# Recognition of a charged surface on a pesticin C-terminal domain

A surface rich in arginine and lysine poses a problem of exchange: its charged groups are already well solvated, so a binder must compensate for the water it displaces while also fitting the nonpolar patches between them. An 84-residue minibinder faced such a site on a bacterial pesticin C-terminal domain-containing protein.

Target sequence: MAIKLPNIGLFTFEQEGQEGGRYHSRTLHVPTNGSGLTIGRGFDLKHRKPEEVISLLSEAGVCLQDAKLLSTASGLFGETAREFIEKHGLQEFEVSHQEQVNLFEQIYLDMENDVKRICDKADCVEAYGAVHWESLNQRIKDILIDLRYRGDYTPTTRRRIQRYVAQNDLASFSKEMSDKELWNKVPRERFKQRLAYLLES

Starting binder sequence: GKMYFFPDFFEDDFKALKELYEKVVKADEKGKFNKIAFKDFIDLHDDFSYAYKKSGDGSKEPYEMKKEIDKYKKEVEKISKKYS

Predicted structure:
């Protein structure tokens, strides 16, 4: 089966898992004691209602029987979520490469729309200027969405970066993204990868 | 996608909202208004509330967080009026 890559959000897709090894993303896993049952590129069931789990998994191509079973793990986390895998014999369960991509793209588009909403908020526009999303540099877009995906797009970080988003100023945005202290809660590798992505030509 | 926002950063946003609330209250105890912390609180509260409204959350934990931050919002807004 050939590895499938998404048509959108490749940077975030690569940050949220990999094929094979200890971080194989197509199997069920529980990344931390605070995480729910997780599969694919960050699809975590802890805070999702069963109906939404069923809808998203089945739209991605997962069969309805499996989607219904997995939906019963909604709300579980930590050891209880790990026990769910064992209880139902799901240790070898995988989503296909295409199912992973389909699921990711649905989530990524929702993240993009939320970033656009945040940029368009009246207080954000008043403080930092309007963002013209359709003409915004694609690398800036991709990094903003990755920031939101990992919970790094906050009032504090917007105070440093948002004016440069509104100005469509890749160089100044990249300089703020290079500030180690601003991003000190971000895993070191993801911090480096975000900056490298912005500096590519 | 709004459902995904909750699992990965929902707890972080809640913690940050509590810290911002405490900054506003602490400044008020000294007769001062921390305008930056107040604005950040309102901004982050809006982000949290949007994600909560769009969430498919099947557990009560985010509900309790939402109740708590809504109480904080009423308090910081009351403080804000003292200095307007």
């Amino acid at each position: 089966m050939a590895i499938k890559l998404p048509n959108i959000g490749l940077f975030t897709f690569e940050q949220e898992g990999q094929e094979g090894g200890r971080y194989h993303s197509r199997t069920l896993h529980v990344p931390t004691n605070g995480s729910g049952l997780t599969i694919g590129r960050g699809f975590d069931l802890k805070h999702r209602k069963p109906e939404e789990v069923i809808s998203l998994l089945s739209e991605a191509g997962v069969c309805l029987q499996d989607a219904k079973l997995l939906s019963t793990a909604s709300g579980l986390f930590g050891e209880t979520a790990r026990e769910f895998i064992e209880k139902h014999g799901l240790q070898e369960f995988e989503v296909s490469h295409q199912e992973q991509v389909n699921l990711f793209e649905q989530i990524y588009l929702d993240m993009e729309n939320d970033v656009k909403r945040i940029c368009d908020k009246a207080d954000c526009v008043e403080a930092y200027g309007a963002v013209h999303w359709e003409s915004l540099n694609q690398r800036i877009k991709d990094i903003l969405i990755d920031l939101r995906y990992r919970g790094d797009y906050t009032p504090t970080t917007r105070r440093r970066i948002q004016r440069y988003v509104a100005q469509n100023d890749l160089a100044s945005f990249s300089k703020e993204m290079s500030d180690k202290e601003l991003w000190n809660k971000v895993p070191r590798e993801r911090f480096k990868q975000r900056l490298a992505y912005l500096l590519e030509s | 996608g709004k459902m995904y926002f909750f699992p990965d950063f929902f707890e972080d946003d809640f913690k940050a909202l509590k810290e911002l609330y405490e900054k506003v209250v602490k400044a008020d105890e000294k007769g001062k208004f921390n305008k930056i912390a107040f604005k950040d609180f309102i901004d982050l509260h809006d982000d949290f509330s949007y994600a909560y409204k769009k969430s498919g959350d099947g557990s009560k934990e985010p509900y309790e967080m939402k109740k708590e931050i809504d109480k904080y919002k009423k308090e910081v807004e009351k403080i804000s009026k003292k200095y307007s």

All structures and binding outcomes here were computed, and none was measured. Each trial made one or two substitutions in the best design so far. Substituted residues belong to the binder, and their contact partners to the target.

## The helices and their adjoining loops

The first trial introduced p.Asp12Asn/p.Asp57Val. Asp12, in helix 1, had no consistent partner, and Asp57, in a loop, only grazed Lys49. Against the starting design, predicted binding was judged better, and both substitutions were kept. Asn12 hydrogen-bonded to the backbone of Arg150, Val57 still grazed Lys49, and binder Asp47 gained a backbone hydrogen bond with Arg148. Trading an idle carboxylate for a bonded amide may have helped, although neither change was tested alone.

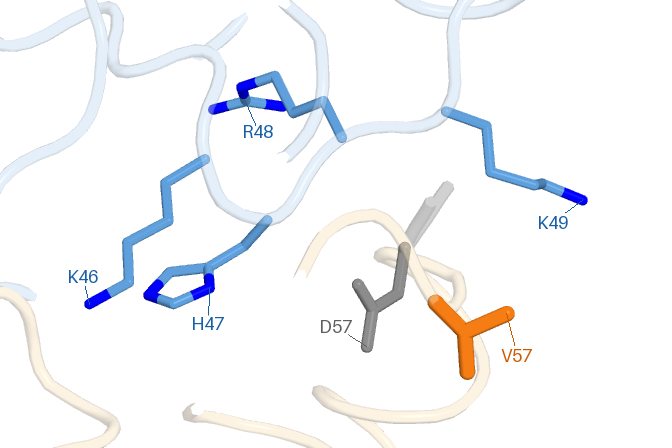
The p.Asp57Val site, with the old side chain in gray, the new in orange, and target Lys46, His47, Arg48 and Lys49 in blue. Throughout, dashed lines are the polar contacts of just the one model drawn; the description keeps to bonds found in a majority of the models.

Next came p.Phe9Tyr/p.Asp43Pro. In helix 1, Phe9 lay against Met111 and Arg148; in helix 2, Asp43 formed salt bridges with Lys121 and Arg158, touched Pro155 and sat near the like-charged Asp123. The predicted binding outlook was negative, and the pair was dropped. Tyr9 retained only Arg148, and Pro43 lost both bridges. Reduced packing, lost charge pairing or proline's strain on the helix could each have contributed.

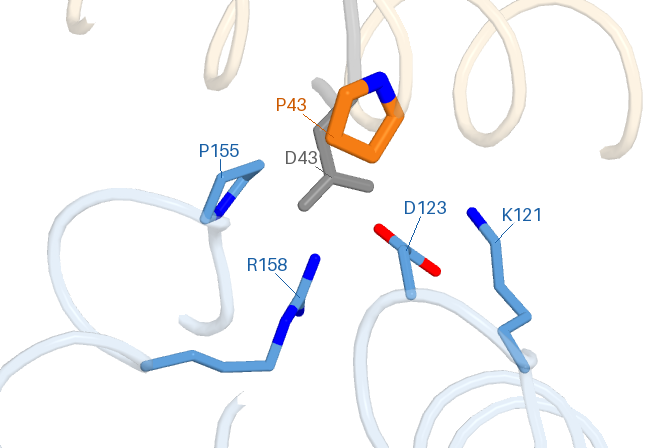
The p.Asp43Pro site beside target Lys121, Asp123, Pro155 and Arg158.

Both residues in p.Leu44Ile/p.Asp47Pro lay in helix 2. Leu44 rested on Pro155, while Asp47 bridged Arg117, Lys121 and Arg158 and touched Ile118. This form was predicted to grip the target far less tightly and was discarded. No reliable bound arrangement emerged. Proline probably both disturbed the helix and deprived the basic cluster of a counterion, though the share due to Ile44 was unknown.

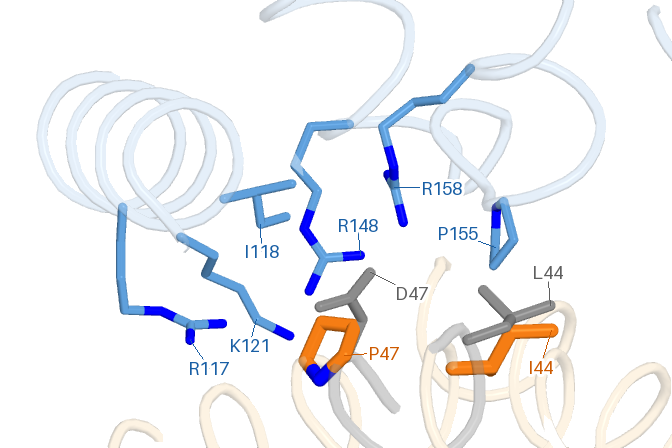
The p.Leu44Ile/p.Asp47Pro sites with target Arg117, Lys121, Pro155 and Arg158.

The substitution p.Phe9Leu replaced the ring lying against Met111 and Arg148 with a smaller aliphatic group. Compared with the best design so far, its modelled binding was judged better, and it was carried forward. Leu9 touched only Arg148, and binder Ser59 lost a hydrogen bond to the backbone of Lys46, so the contacts did not explain the gain.

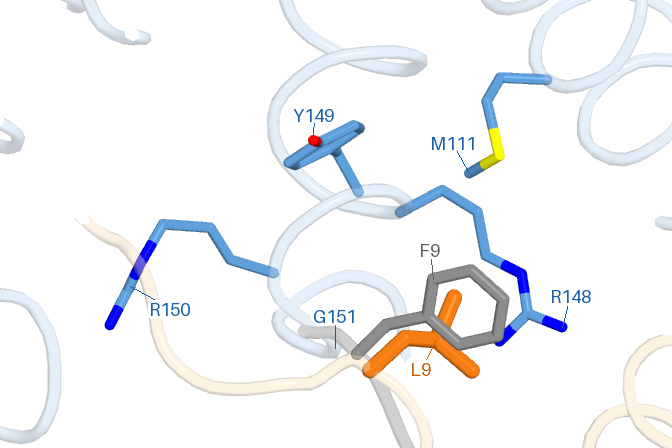
The p.Phe9Leu site near target Met111, Arg148 and Tyr149.

With p.Asp47Phe, an aromatic ring replaced the carboxylate amid Arg117, Lys121 and Arg158. The computed outlook was strongly negative, and aspartate stayed. The binder could not be placed with confidence, plausibly because a bulky, neutral group could neither fit nor balance the clustered charges.

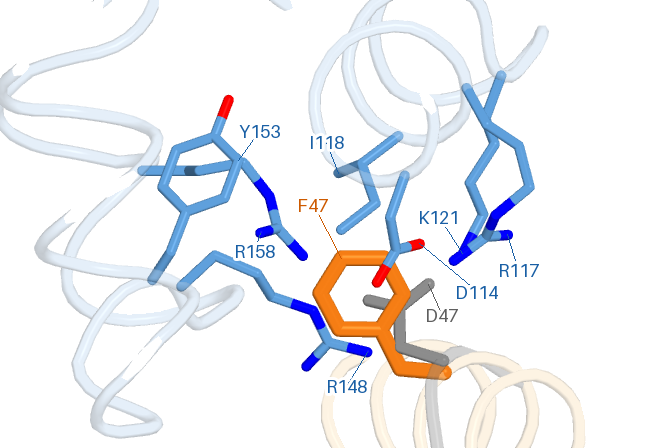
The p.Asp47Phe variant laid onto the earlier pose, with target Arg117, Lys121 and Arg158.

## The N-terminal loop and neighboring contacts

In the binder's N-terminal loop, p.Phe6Lys changed a residue that only brushed Glu16. This form was expected to hold the target less tightly and was set aside. Lys6 nevertheless formed a salt bridge with Glu16 and leaned on Tyr149. Perhaps the ion pair did not repay the cost of desolvation.

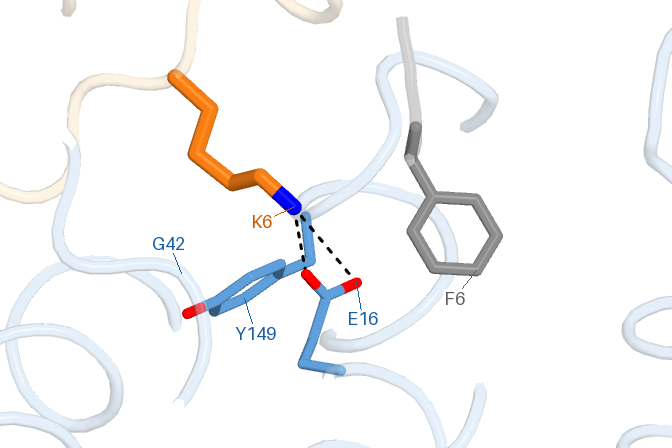
The p.Phe6Lys site, with the old binder laid onto the new pose beside target Glu16, Gly42 and Tyr149.

The pair p.Leu9Gln/p.Asp40His altered Leu9, which touched Arg148, and Asp40 of helix 2, which touched Pro155 and paired with Arg159. Its predicted binding was judged far worse, and neither change was retained. Gln9 reached Met111 and Arg148, while His40 kept both neighbors but lost the salt bridge. That loss, or a polar amide against methionine, may have outweighed a new bridge from binder Asp8 to Arg150.

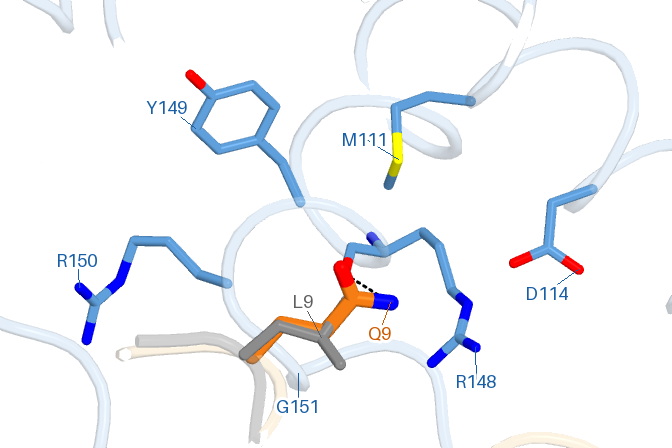
The p.Leu9Gln site with target Met111, Asp114 and Arg148.

In p.Tyr4Phe/p.Asp13Glu, the loop residue Tyr4 had contacted Gly17 and Tyr23, and Asp13 of helix 1 had paired with Arg148. The modelled outlook was neutral, and the best design so far stood. Phe4 lay against Gln15 and Glu16 instead, while Glu13 preserved the bridge and touched Gly151. Conserving the ring and the charge apparently left the balance little changed.

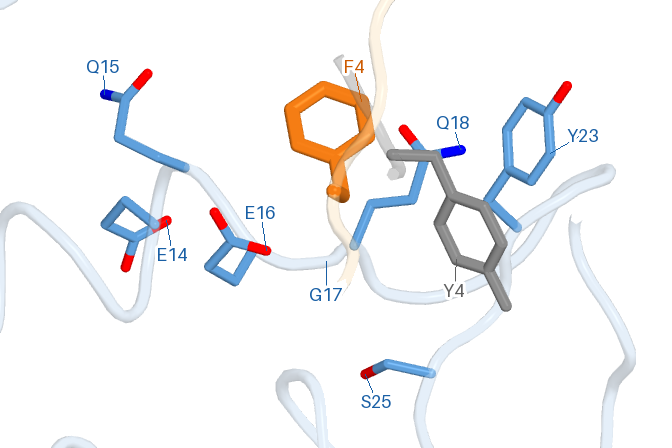
The p.Tyr4Phe site near target Gln15, Glu16, Gly17 and Tyr23.

The next trial combined p.Phe6Pro/p.Asp43Ser. Phe6 scarcely reached Glu16, and Asp43 bridged Lys121 and Arg158 beside Pro155. This form was predicted to grip more tightly and became the best design so far. The binder shifted: Pro6 settled against Met111 and Tyr149, binder Lys2 and Tyr4 gained contacts, and Ser43 hydrogen-bonded to Lys121, Asp123 and Arg158. Proline may have stiffened the loop over a nonpolar patch, and a neutral hydroxyl may have suited neighbors of both charges, but their effects were not separated.

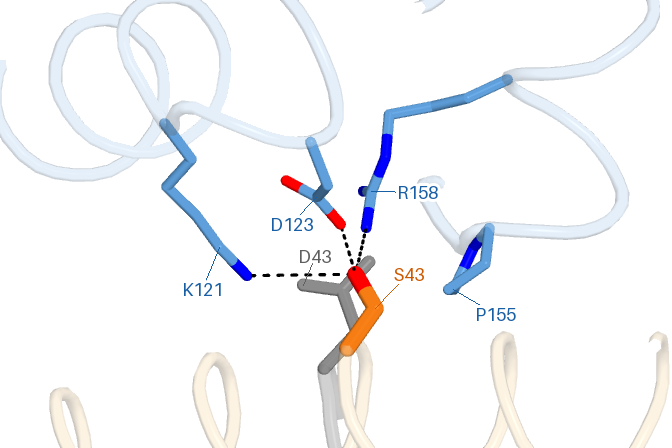
The p.Asp43Ser site among target Lys121, Asp123, Pro155 and Arg158.

Then p.Leu9Phe restored the ring where leucine now touched Met111 and Arg148. Against the best design so far, computed binding was judged better, and phenylalanine was kept. Phe9 had the same partners, but the loop rearranged: binder Met3 met Asp114, Phe5 met His47, and Tyr4 left Gly42, Phe43 and Arg48 for Leu56. Since leucine had been favored earlier, the preference at this position probably depended on the surrounding sequence and pose.

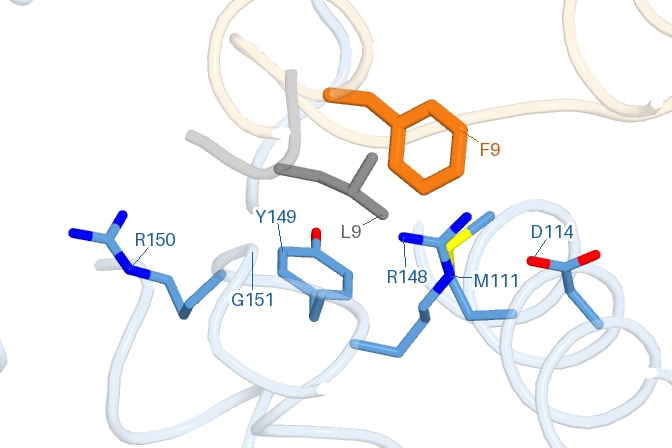
The p.Leu9Phe site beside target Met111, Asp114 and Arg148.

## Around the target's arginines and Gly42

The substitutions p.Asp13Met/p.Val57Gly replaced the helix 1 carboxylate paired with Arg148 and a loop valine that skimmed His47 and Lys49. The predicted outlook was strongly negative, and both were rejected. Met13 hardly reached Arg148, Gly57 had no lasting partner, and binder Glu11 lost its hydrogen bond to His47. The missing salt bridge was a plausible cause, as was a looser loop.

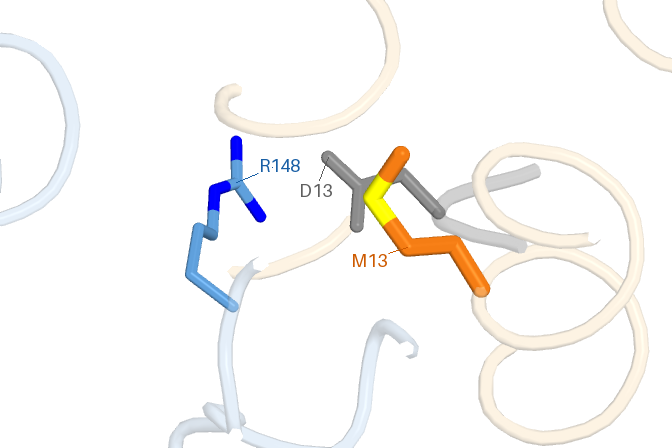
The p.Asp13Met site facing target Arg148.

In p.Pro7Lys, lysine replaced a loop proline resting on Gly42 and Asp44. This form was expected to grip about as tightly, and proline remained. Lys7 kept both contacts, adding a salt bridge with Glu16 and a main-chain hydrogen bond with Gly42. Greater flexibility may have offset these additions.

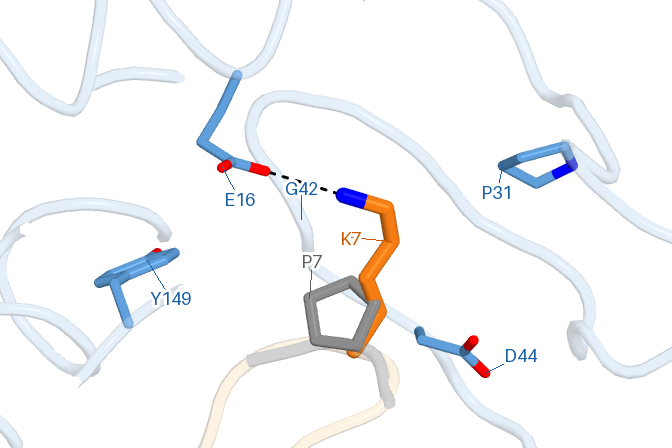
The p.Pro7Lys site with target Glu16, Gly42 and Asp44.

The substitution p.Asp47His exchanged the carboxylate bridging Arg117, Lys121 and Arg158 for an imidazole. Its modelled binding was judged far worse, and it was not adopted. No dependable pose was found. Histidine is polar but largely neutral, which suggested that this position needed negative charge, small size or both.

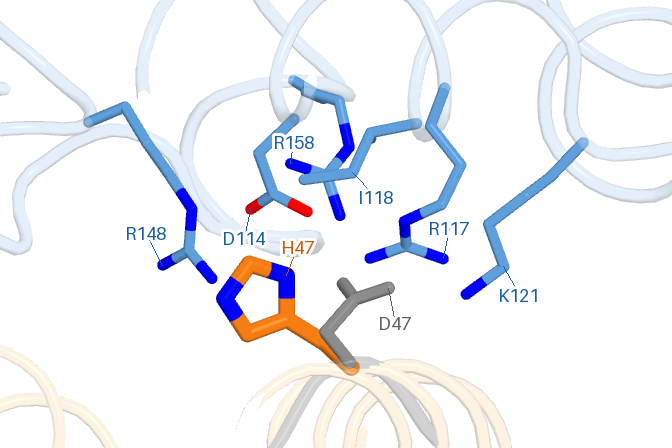
The p.Asp47His variant laid onto the earlier pose, with target Arg117, Lys121 and Arg158.

## The loop across target Met111 and His47

The pair p.Met3Glu/p.Pro6Ile changed Met3, which lay against Asp114, and Pro6, which nestled among Ile107, Met111 and Tyr149. The computed outlook was strongly negative, and the pair was dropped. In a shifted pose, Glu3 touched Pro187, Ile6 met Glu16, Arg150 and Arg190, and binder Tyr4 lost Leu56, Ile107 and its backbone hydrogen bond with Asp110. Repulsion from target Asp114 or loss of proline's constraint could have displaced the loop.

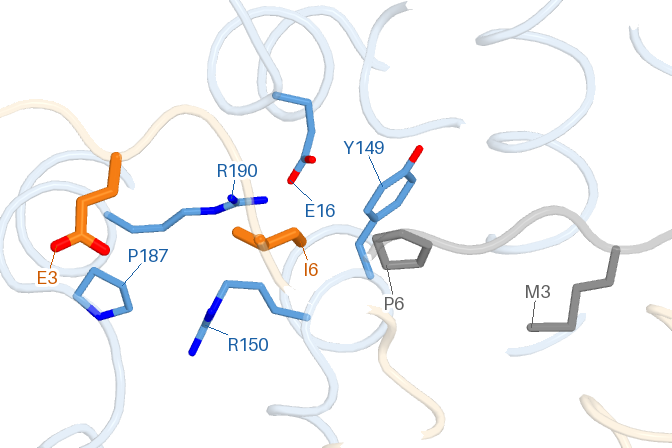
The p.Met3Glu/p.Pro6Ile sites, with the old binder laid onto the new pose near target Glu16, Arg150, Pro187 and Arg190.

In p.Phe5Met/p.Glu61Asp, the loop residue Phe5 had rested on His47 and made a backbone hydrogen bond with Arg48, while Glu61 of helix 3 had grazed His47 and Phe77. This form was predicted to grip far less tightly and was discarded. It adopted a different pose, with Met5 against Lys46, His47 and Phe77 and sharing a main-chain hydrogen bond with Gly75; Asp61 had no regular partner. The ring may have helped position the loop, although the change at position 61 could also have mattered.

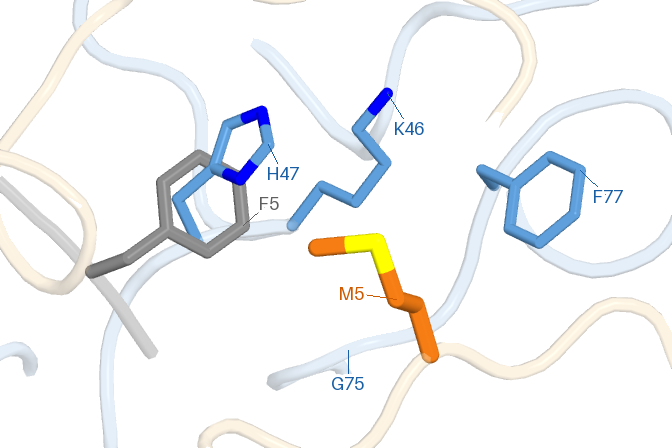
The p.Phe5Met site, with the old binder laid onto the new pose beside target Lys46, His47, Gly75 and Phe77.

## The interface as a whole

The best design overall carried p.Phe6Pro/p.Asp12Asn/p.Asp43Ser/p.Asp57Val. Its interface was modelled with confidence, and its predicted binding was far better than that of the start.

Final binder sequence: GKMYFPPDFFENDFKALKELYEKVVKADEKGKFNKIAFKDFISLHDDFSYAYKKSGVGSKEPYEMKKEIDKYKKEVEKISKKYS

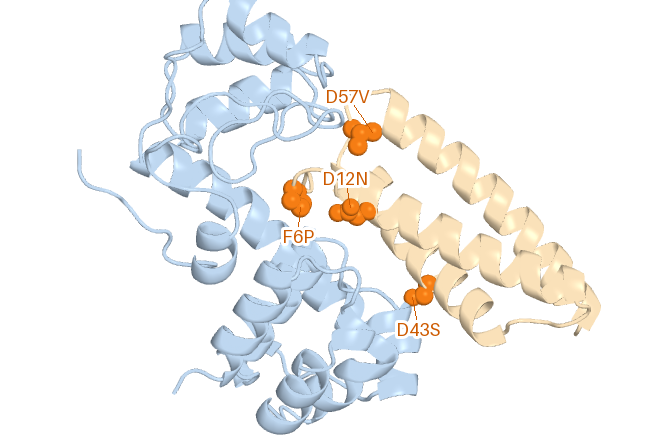
The final complex, with the target in pale blue, the binder in pale orange and the side chains that differ from the start as orange spheres.

The predictions favored carboxylates aimed at the target's basic residues. Binder Asp47, facing Arg117, Lys121 and Arg158, was the clearest case. Paired substitutions also supported Asp40 opposite Arg159 and either acid at position 13 opposite Arg148. Neutral hydrogen-bonding groups appeared to suit positions 12 and 43, the latter where acidic and basic target residues met, though each arrived with a second change.

Nonpolar packing complemented these charges. The favored binder placed Pro6 against Ile107, Met111 and Tyr149, aromatic residues at positions 4 and 5, and a hydrophobic residue at position 9, preferably phenylalanine in the final pose. The predictions disfavored replacing the acids at positions 13, 40 and 47, and variants carrying proline in helix 2, a more polar residue at position 9, or changes that dislodged the settled N-terminal loop. Lysines at positions 6 and 7 reached target Glu16 without predicted benefit, so an added salt bridge was not in itself a reason to keep a substitution.